The target is a phage tail protein from Pseudomonas.

Target sequence: MLDTNIHENLSTLTASQLAKLLVMRKGLEFGYTYSFTDDDGQDIDIDLAFLAAAPGDLLETMFDENEHDDAINEVRYEADAVSGIPEWCHYSWGRNYEVDVKAFILPDGRALAFCEMSGGGKHGEPDAYPWVEEAKFIRVSGKTERVIIEYQFEEIPEAPEAQP

Starting minibinder sequence: MSEAESVAERIRRMNLAVVRRLIRAVEEGKPLSKIGRRFIRWVAEHPGEVLPDPEFRALWERLMRLLRERGQ

Structure prediction before any mutation:
Amino acid sequence: MLDTNIHENLSTLTASQLAKLLVMRKGLEFGYTYSFTDDDGQDIDIDLAFLAAAPGDLLETMFDENEHDDAINEVRYEADAVSGIPEWCHYSWGRNYEVDVKAFILPDGRALAFCEMSGGGKHGEPDAYPWVEEAKFIRVSGKTERVIIEYQFEEIPEAPEAQP
Amino acid sequence: MSEAESVAERIRRMNLAVVRRLIRAVEEGKPLSKIGRRFIRWVAEHPGEVLPDPEFRALWERLMRLLRERGQ
């Protein structure tokens, strides 16, 4: 579940704006520097306090102006799996890719959901698809736990016999 | 006496920089980006957040005039 203090006005953010916020927070955790240079060549430093207060439109601007390197993937990998995938999670990448839904649970009863794509083999893995731009809010309606049973196997020894 | 720029002052500086960039883009005949159009909508929907600042208001009024002359 995401921290209640990630943004001062969480309800004002779109899903994409919140996703961008999460990526930039992860980037700061990795020690990346985020900044914005004004027309006078003066930098505006971006820290967690700025990200927590900035309107969503500025979060989008900061996201567009900076490189995120591994932070985009690291955030995406940290999300929880979701069952009951909505129809909006269909992409034109074709059947070479598997599609799942992942989400971050919010403190306000919503979840920030996005499509996860994998596969592709030698012909192109989806390094980063536009999950940040296509994220959506959903509501959690329940959870299901399952037990996975794995059997260990060994060969039955072949009976000793003289074979030609 | 502040030894560091406050969050509010950084937000103000960024809003000013963004509106200046939009003005320049329109003056250069460039199409507005998706992010630029969203910023404009946000200001229009939340005028109390930025328009009380006279410097921002002057730039905003210039931007609105330029967009009207361009038919946008």

All structures and binding effects described here are computed rather than measured, and may be mistaken.

## Trial 1: I35Y and R38G

For binding to the target, I35Y with R38G is predicted to be inconsequential, and neither is kept. Both lie in the binder's second helix. I35 rests against target D64, and the larger tyrosine also reaches target E60. Glycine gives up the salt bridge from R38 to E60, while binder F39 gains contact with target L58. Either that bridge matters little or the new packing offsets its loss.

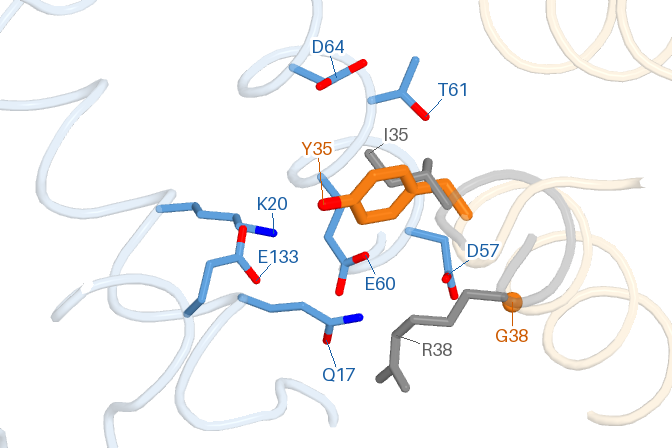
I35Y and R38G near target D57, E60 and D64, with old side chains in gray, new ones in orange and target residues in blue. Here and below, any dashes link polar atoms that lie close in one sampled model; some don't hold up in repeat predictions, and the text doesn't count them.

## Trial 2: R21K and R38Y

For this binder, R21K with R38Y is predicted to hinder binding severely, leaving no reliable model of the complex. In the running best, R21 of the first helix lies against target F36, hydrogen-bonds to the backbone of T37 and pairs with E65. Lysine keeps the charge but lacks arginine's broad hydrogen-bonding tip. Tyrosine also removes the charge facing target E60, so the cause cannot be assigned to either substitution.

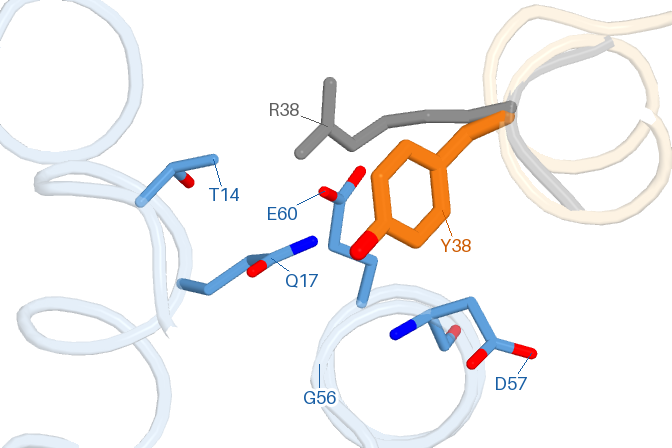
R38Y laid onto the earlier design's pose, near target Q17, D57 and E60.

## Trial 3: I11K and R38G

Checked in silico, I11K with R38G looks like a major downgrade, with no dependable binding mode. I11, in the first helix, sits against the nonpolar target residues F50, A53 and P55. Because R38G was tolerated in trial 1, suspicion falls on the lysine, whose charge would be poorly accommodated on that patch.

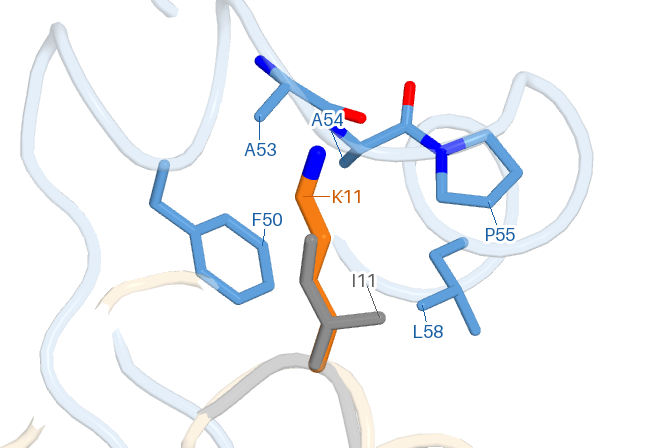
I11K laid onto the earlier design's pose, beside target F50, A53 and P55.

## Trial 4: M14V and I35E

The predicted call on M14V with I35E is better, and this variant becomes the running best. M14, in the first helix, reaches target F36, I44, F50, L58, T61 and M62. The shorter valine lets go of T61 and M62 but retains the rest of this hydrophobic cluster. Binder I11 gains contact with target L58, while binder R13 loses its hydrogen bond to the backbone of target D43.

The new E35 brings a negative charge close to target D64, which would ordinarily be unfavorable. A compact, less flexible valine may suit the cluster, but the contacts do not clearly explain the gain, and neither substitution is tested alone.

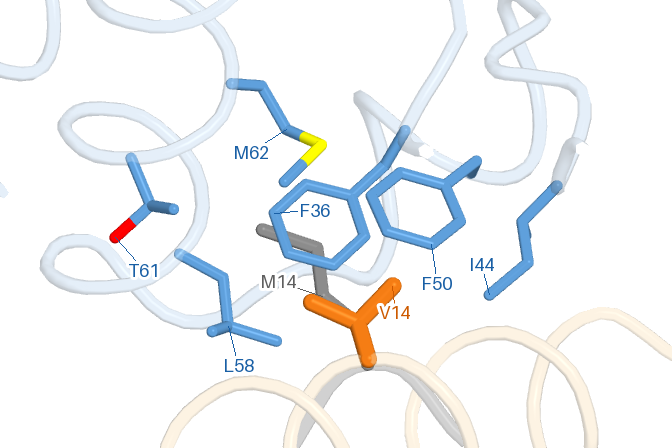
M14V among target F36, I44, F50, L58, T61 and M62.

## Trial 5: V18I

The V18I substitution is predicted to enhance affinity for the target and is carried forward. V18, a turn beyond V14 on the first helix, only grazes target F36 and T61. Isoleucine adds a carbon and settles against F36. Binder I11 and N15 ease away from target L58, so the improvement plausibly comes from fuller coverage of the aromatic ring.

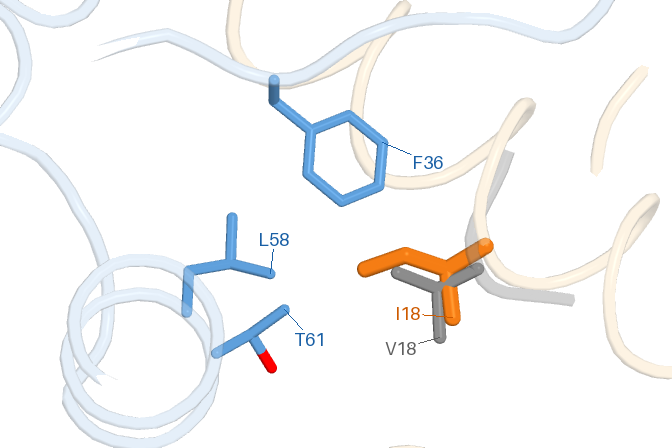
V18I beside target F36, L58 and T61.

## Trial 6: I11Q

The I11Q variant is expected to bind far less tightly than the running best, and it yields no credible bound arrangement. Glutamine puts a polar amide where isoleucine covers target F50 and A53. As the only substitution, it shows that even an uncharged replacement can be very costly here, probably because the patch needs a hydrophobic partner.

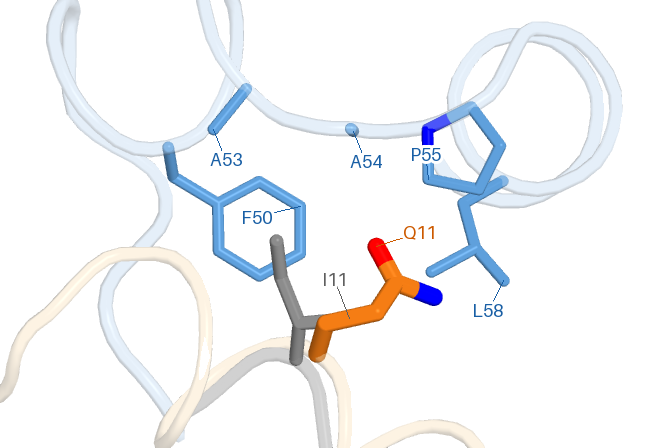
I11Q laid onto the earlier design's pose, beside target F50, A53 and P55.

## Trial 7: E35D and W42R

For binding to the target, E35D with W42R is predicted to be beneficial, and both enter the running best. W42, in the second helix, lies against target P55 and D57. Arginine preserves that packing and adds a salt bridge to D57, while binder R38 gives up a bridge of its own to D57 and comes near the like-charged target K20.

The shorter D35 touches target T61 and D64, though its charge remains close to that of D64. Charge pairing at binder position 42 is an appealing explanation, but the pair does not isolate it.

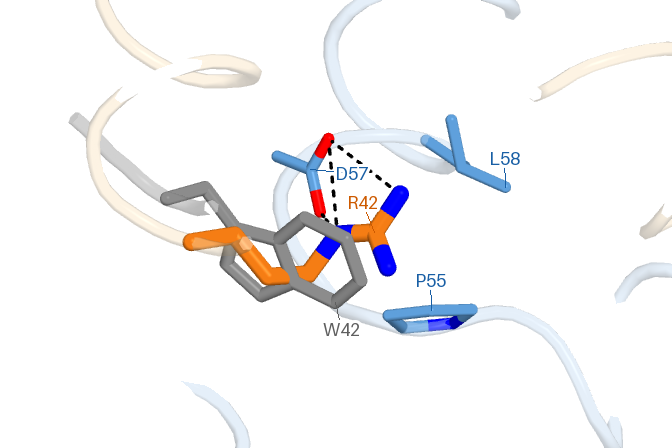
W42R beside target P55, D57 and L58.

## Trial 8: I11E and R38N

For this binder, I11E with R38N is predicted to hinder binding greatly, and no trustworthy complex emerges. Asparagine cannot make the salt bridges that R38 now forms with target E60 and D64. Glutamate brings a charge to the nonpolar patch at target F50 and A53, on an already acidic protein. Given trial 6, the loss of I11 is probably sufficient explanation.

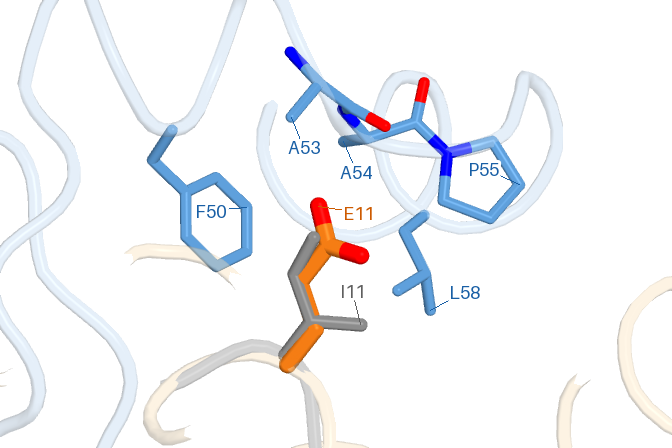
I11E laid onto the earlier design's pose, beside target F50, A53 and P55.

## Trial 9: R38E

Checked in silico, R38E looks like a wash, and the running best keeps its arginine. The reversal removes the salt bridges to target E60 and D64, leaving glutamate only brushing D57 and E60. Binder K34 takes up a bridge to E60, although it also nears target K20, and binder D35 approaches the like-charged E60. The neighboring lysine may compensate, which would make R38 less important than its contacts suggest.

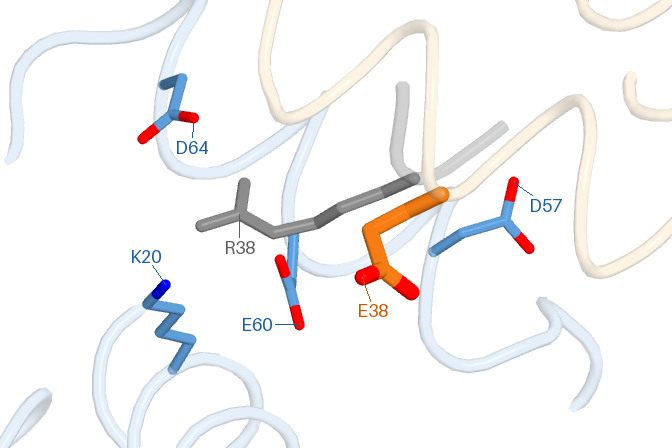
R38E near target K20, D57, E60 and D64.

## Trial 10: R10H and R42A

The predicted call on R10H with R42A is far worse, with the binder's placement left uncertain. R10, in the first helix, lies along target I44 and F50, hydrogen-bonds to the backbone of D45 and forms a salt bridge with D47. Histidine is shorter and mostly uncharged, so it is unlikely to do all of this. Alanine simultaneously removes the bridge to target D57, and the two effects cannot be separated.

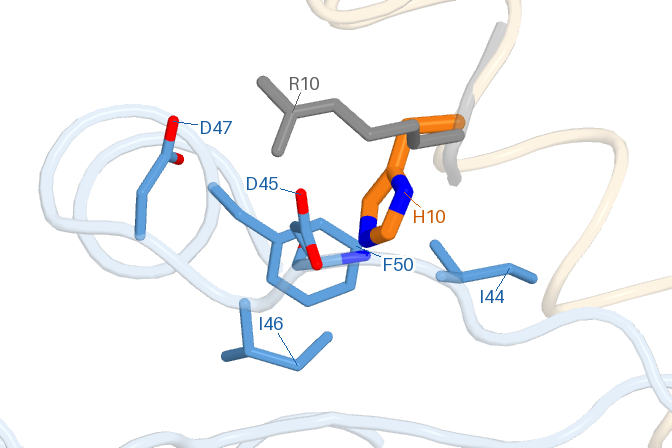
R10H laid onto the earlier design's pose, near target I44, D45, D47 and F50.

## Trial 11: I11Q and R42W

Together, I11Q and R42W are predicted to reduce affinity for the target sharply, giving no convincing docked structure. Restoring tryptophan forfeits the salt bridge to target D57, but earlier designs docked with that residue. The likelier cause is glutamine replacing the isoleucine over target F50 and A53, which was enough on its own in trial 6.

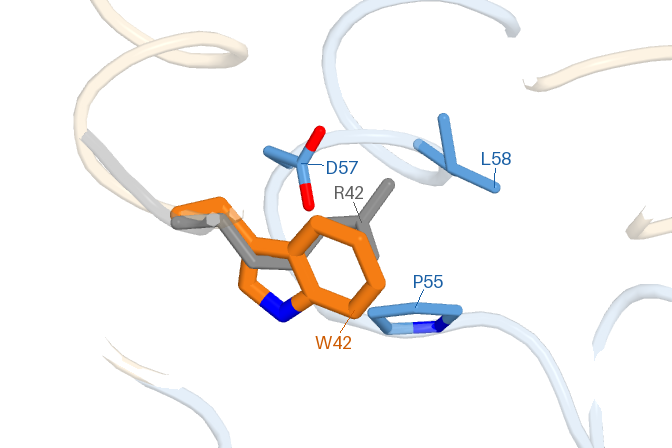
R42W laid onto the earlier design's pose, beside target P55, D57 and L58.

## Trial 12: R20K

The R20K variant is expected to bind about as tightly as the running best and is not adopted. Binder R20, in the first helix, touches D39 in a target loop. Lysine keeps that contact and adds a salt bridge to it. Binder R24 already pairs with D39 in the running best, so another positive partner may have little to add.

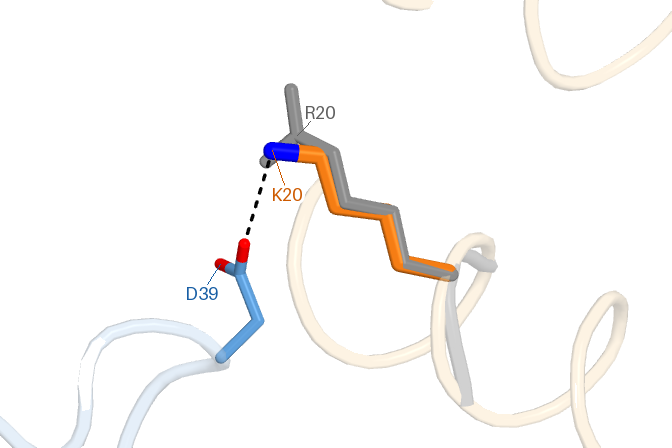
R20K beside target D39.

## Trial 13: I11K and V14K

For binding to the target, I11K with V14K is predicted to be very harmful, and the complex can no longer be modelled with confidence. The original side chains together cover target F36, I44, F50, A53 and L58. Lysines here would have to shed water without a close acidic partner, a likely penalty despite the target's overall negative charge. The share due to V14K is unknown.

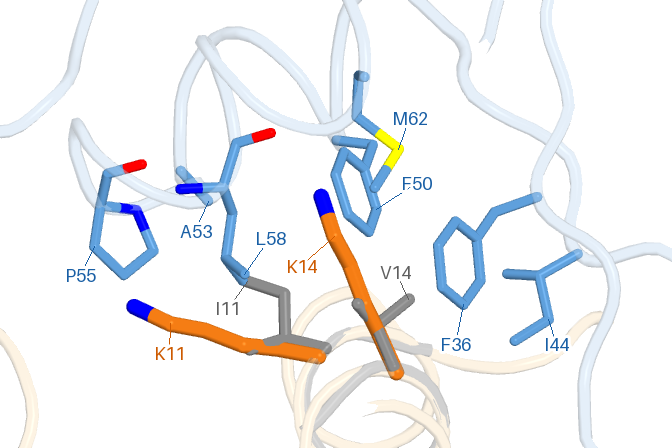
V14K and I11K laid onto the earlier design's pose, among target F36, I44, F50, A53 and L58.

## Trial 14: R10Q and R42I

For this binder, R10Q with R42I is predicted to hinder binding strongly. Glutamine still lies against target I44 and F50 but loses both the hydrogen bond to D45 and the salt bridge to D47. Isoleucine touches target D57 without pairing with its charge and no longer reaches P55. Much of the packing survives, suggesting that the arginines' polar interactions matter, although their separate contributions are unresolved.

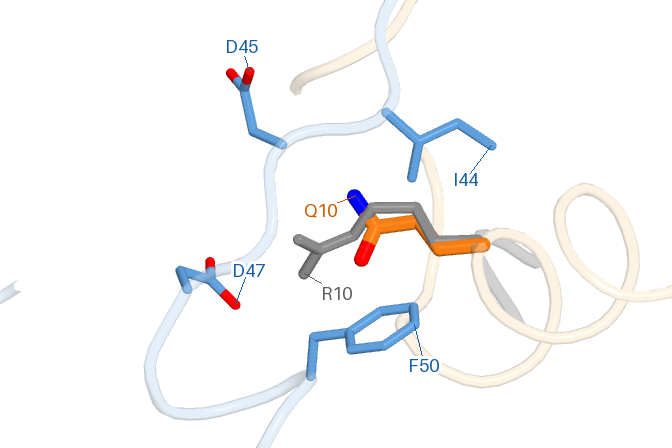
R10Q beside target I44, D45, D47 and F50.

## Trial 15: R10H and R42F

Checked in silico, R10H with R42F looks like a steep downgrade, without a well-defined bound position. Phenylalanine might cover target P55 as tryptophan once did, but it cannot form a salt bridge with D57. Since an aromatic residue was workable there earlier, the result points tentatively to histidine and the loss of R10's links to target D45 and D47.

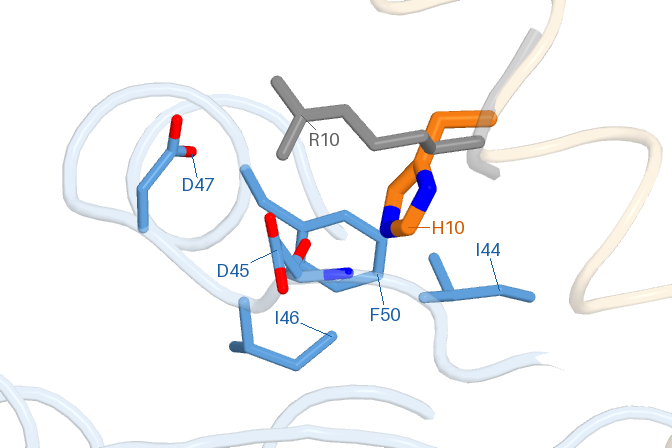
R10H laid onto the earlier design's pose, near target I44, D45, D47 and F50.

## Trial 16: I11R and R42W

The predicted call on I11R with R42W is far worse, again with no reliable complex. Tryptophan removes the charge opposite target D57, while arginine places a bulky charged group over target F50 and A53. Arginine thus fares like lysine, glutamine and glutamate at binder position 11, consistent with a need for nonpolar packing.

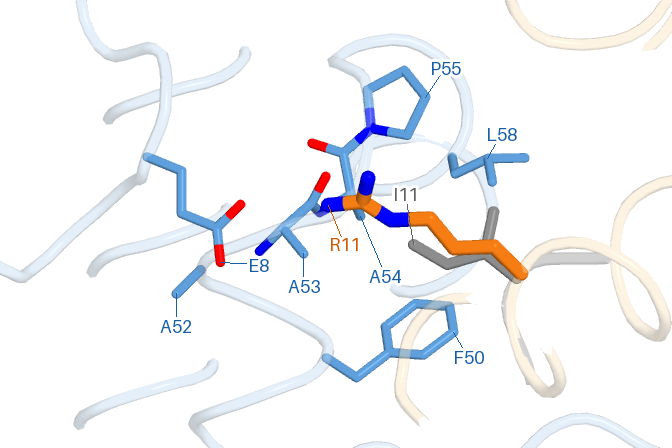
I11R laid onto the earlier design's pose, beside target F50, A53, P55 and L58.

## Trial 17: N15P

The N15P substitution is predicted to reduce affinity for the target greatly. N15 only skims target L58, whereas proline sits against it, and binder I11, V14 and R42 gain contacts with target L58, M62 and E60, respectively. However, binder V7 leaves target F50, and binder R21 loses its hydrogen bond to target T37. Proline cannot donate a backbone hydrogen bond, so it probably distorts the first helix at a cost that extra contacts cannot repay.

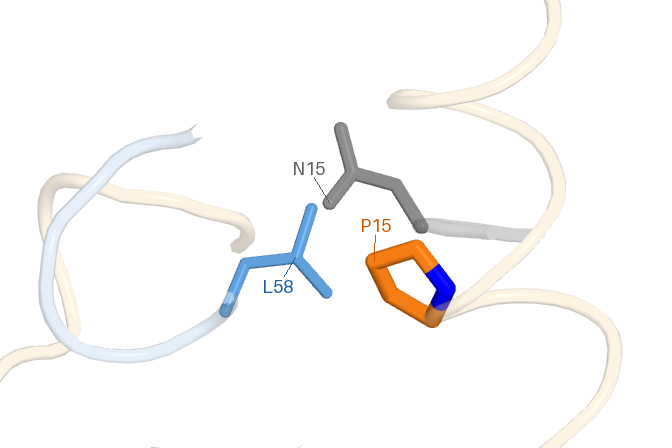
N15P beside target L58.

## Trial 18: N15F and R21L

The variant with N15F and R21L is expected to bind far less tightly than the running best. Phenylalanine adds packing against target P55 and L58. Leucine touches target F36 and D39 but cannot reproduce R21's hydrogen bond to T37 or its salt bridge to E65. Binder R24 trades its bridge with target D39 for a backbone hydrogen bond, and binder V7 leaves target F50. The lost polar links may outweigh the added hydrophobic contact, though either substitution could be responsible.

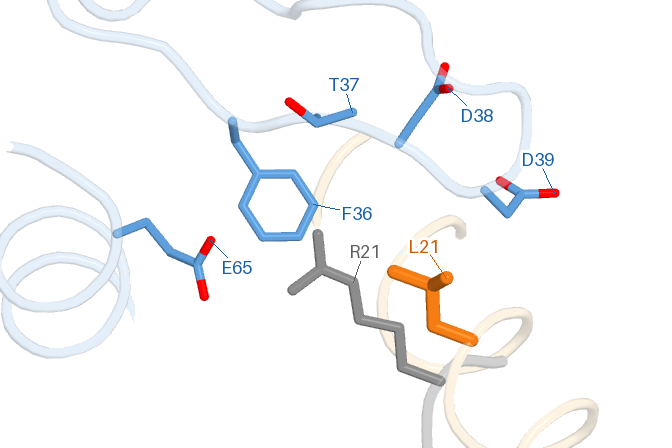
R21L near target F36, T37, D39 and E65.

## Trial 19: R21K and R42Q

For binding to the target, R21K with R42Q is predicted to be harmful. Lysine keeps the hydrogen bond to target T37 and touches D38, but loses F36 and the bridge to E65. Glutamine remains against target D57, without the salt bridge or the contact with P55, and binder V7 again leaves target F50. Positive charge alone does not seem to reproduce R21's contacts, although the loss may equally arise at binder position 42.

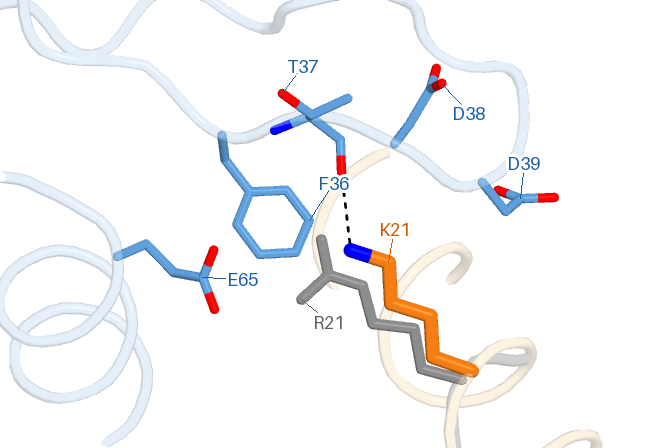
R21K near target F36, T37, D38 and E65.

## What the target wants from a binder

The best design overall comes from trial 7. It differs from the start by M14V, V18I, I35D and W42R, is predicted to bind far better, and has a confidently modelled interface.

Final sequence: MSEAESVAERIRRVNLAIVRRLIRAVEEGKPLSKDGRRFIRRVAEHPGEVLPDPEFRALWERLMRLLRERGQ

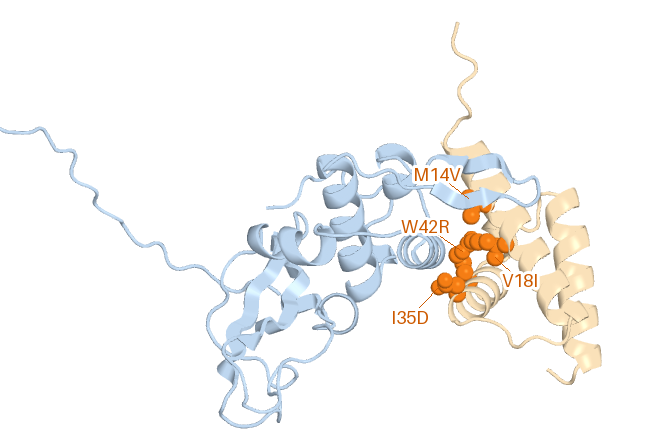
The whole final complex, with the target in pale blue, the binder in pale orange and side chains that differ from the start as orange spheres.

The predictions favor a hydrophobic stripe along an unbroken first helix. Binder V7, I11, V14, A17 and I18 cover the target surface formed by F36, I44, A49, F50, A53 and L58. The clearest evidence is for isoleucine at position 11, where every polar or charged replacement comes with a large predicted loss, and at position 18, where it improves on valine. A compact valine suffices at position 14.

Around this stripe, the predictions favor arginines that both pack and pair with acids: binder R10 with target D47, R21 with E65, and R42 with D57. R10 and R21 also hydrogen-bond to the target's backbone. Every variant replacing one of these arginines fares worse, though each includes another substitution. Binder R13 and R24 bridge to target D38 and D39 but are never varied.

There is more freedom at binder position 20, which accepts lysine, at position 38, which accepts even charge reversal, and apparently at position 35. The predictions argue against polar or charged side chains in the hydrophobic stripe, proline in the middle of the first helix, and giving up the arginines that both pack and pair at positions 10, 21 and 42.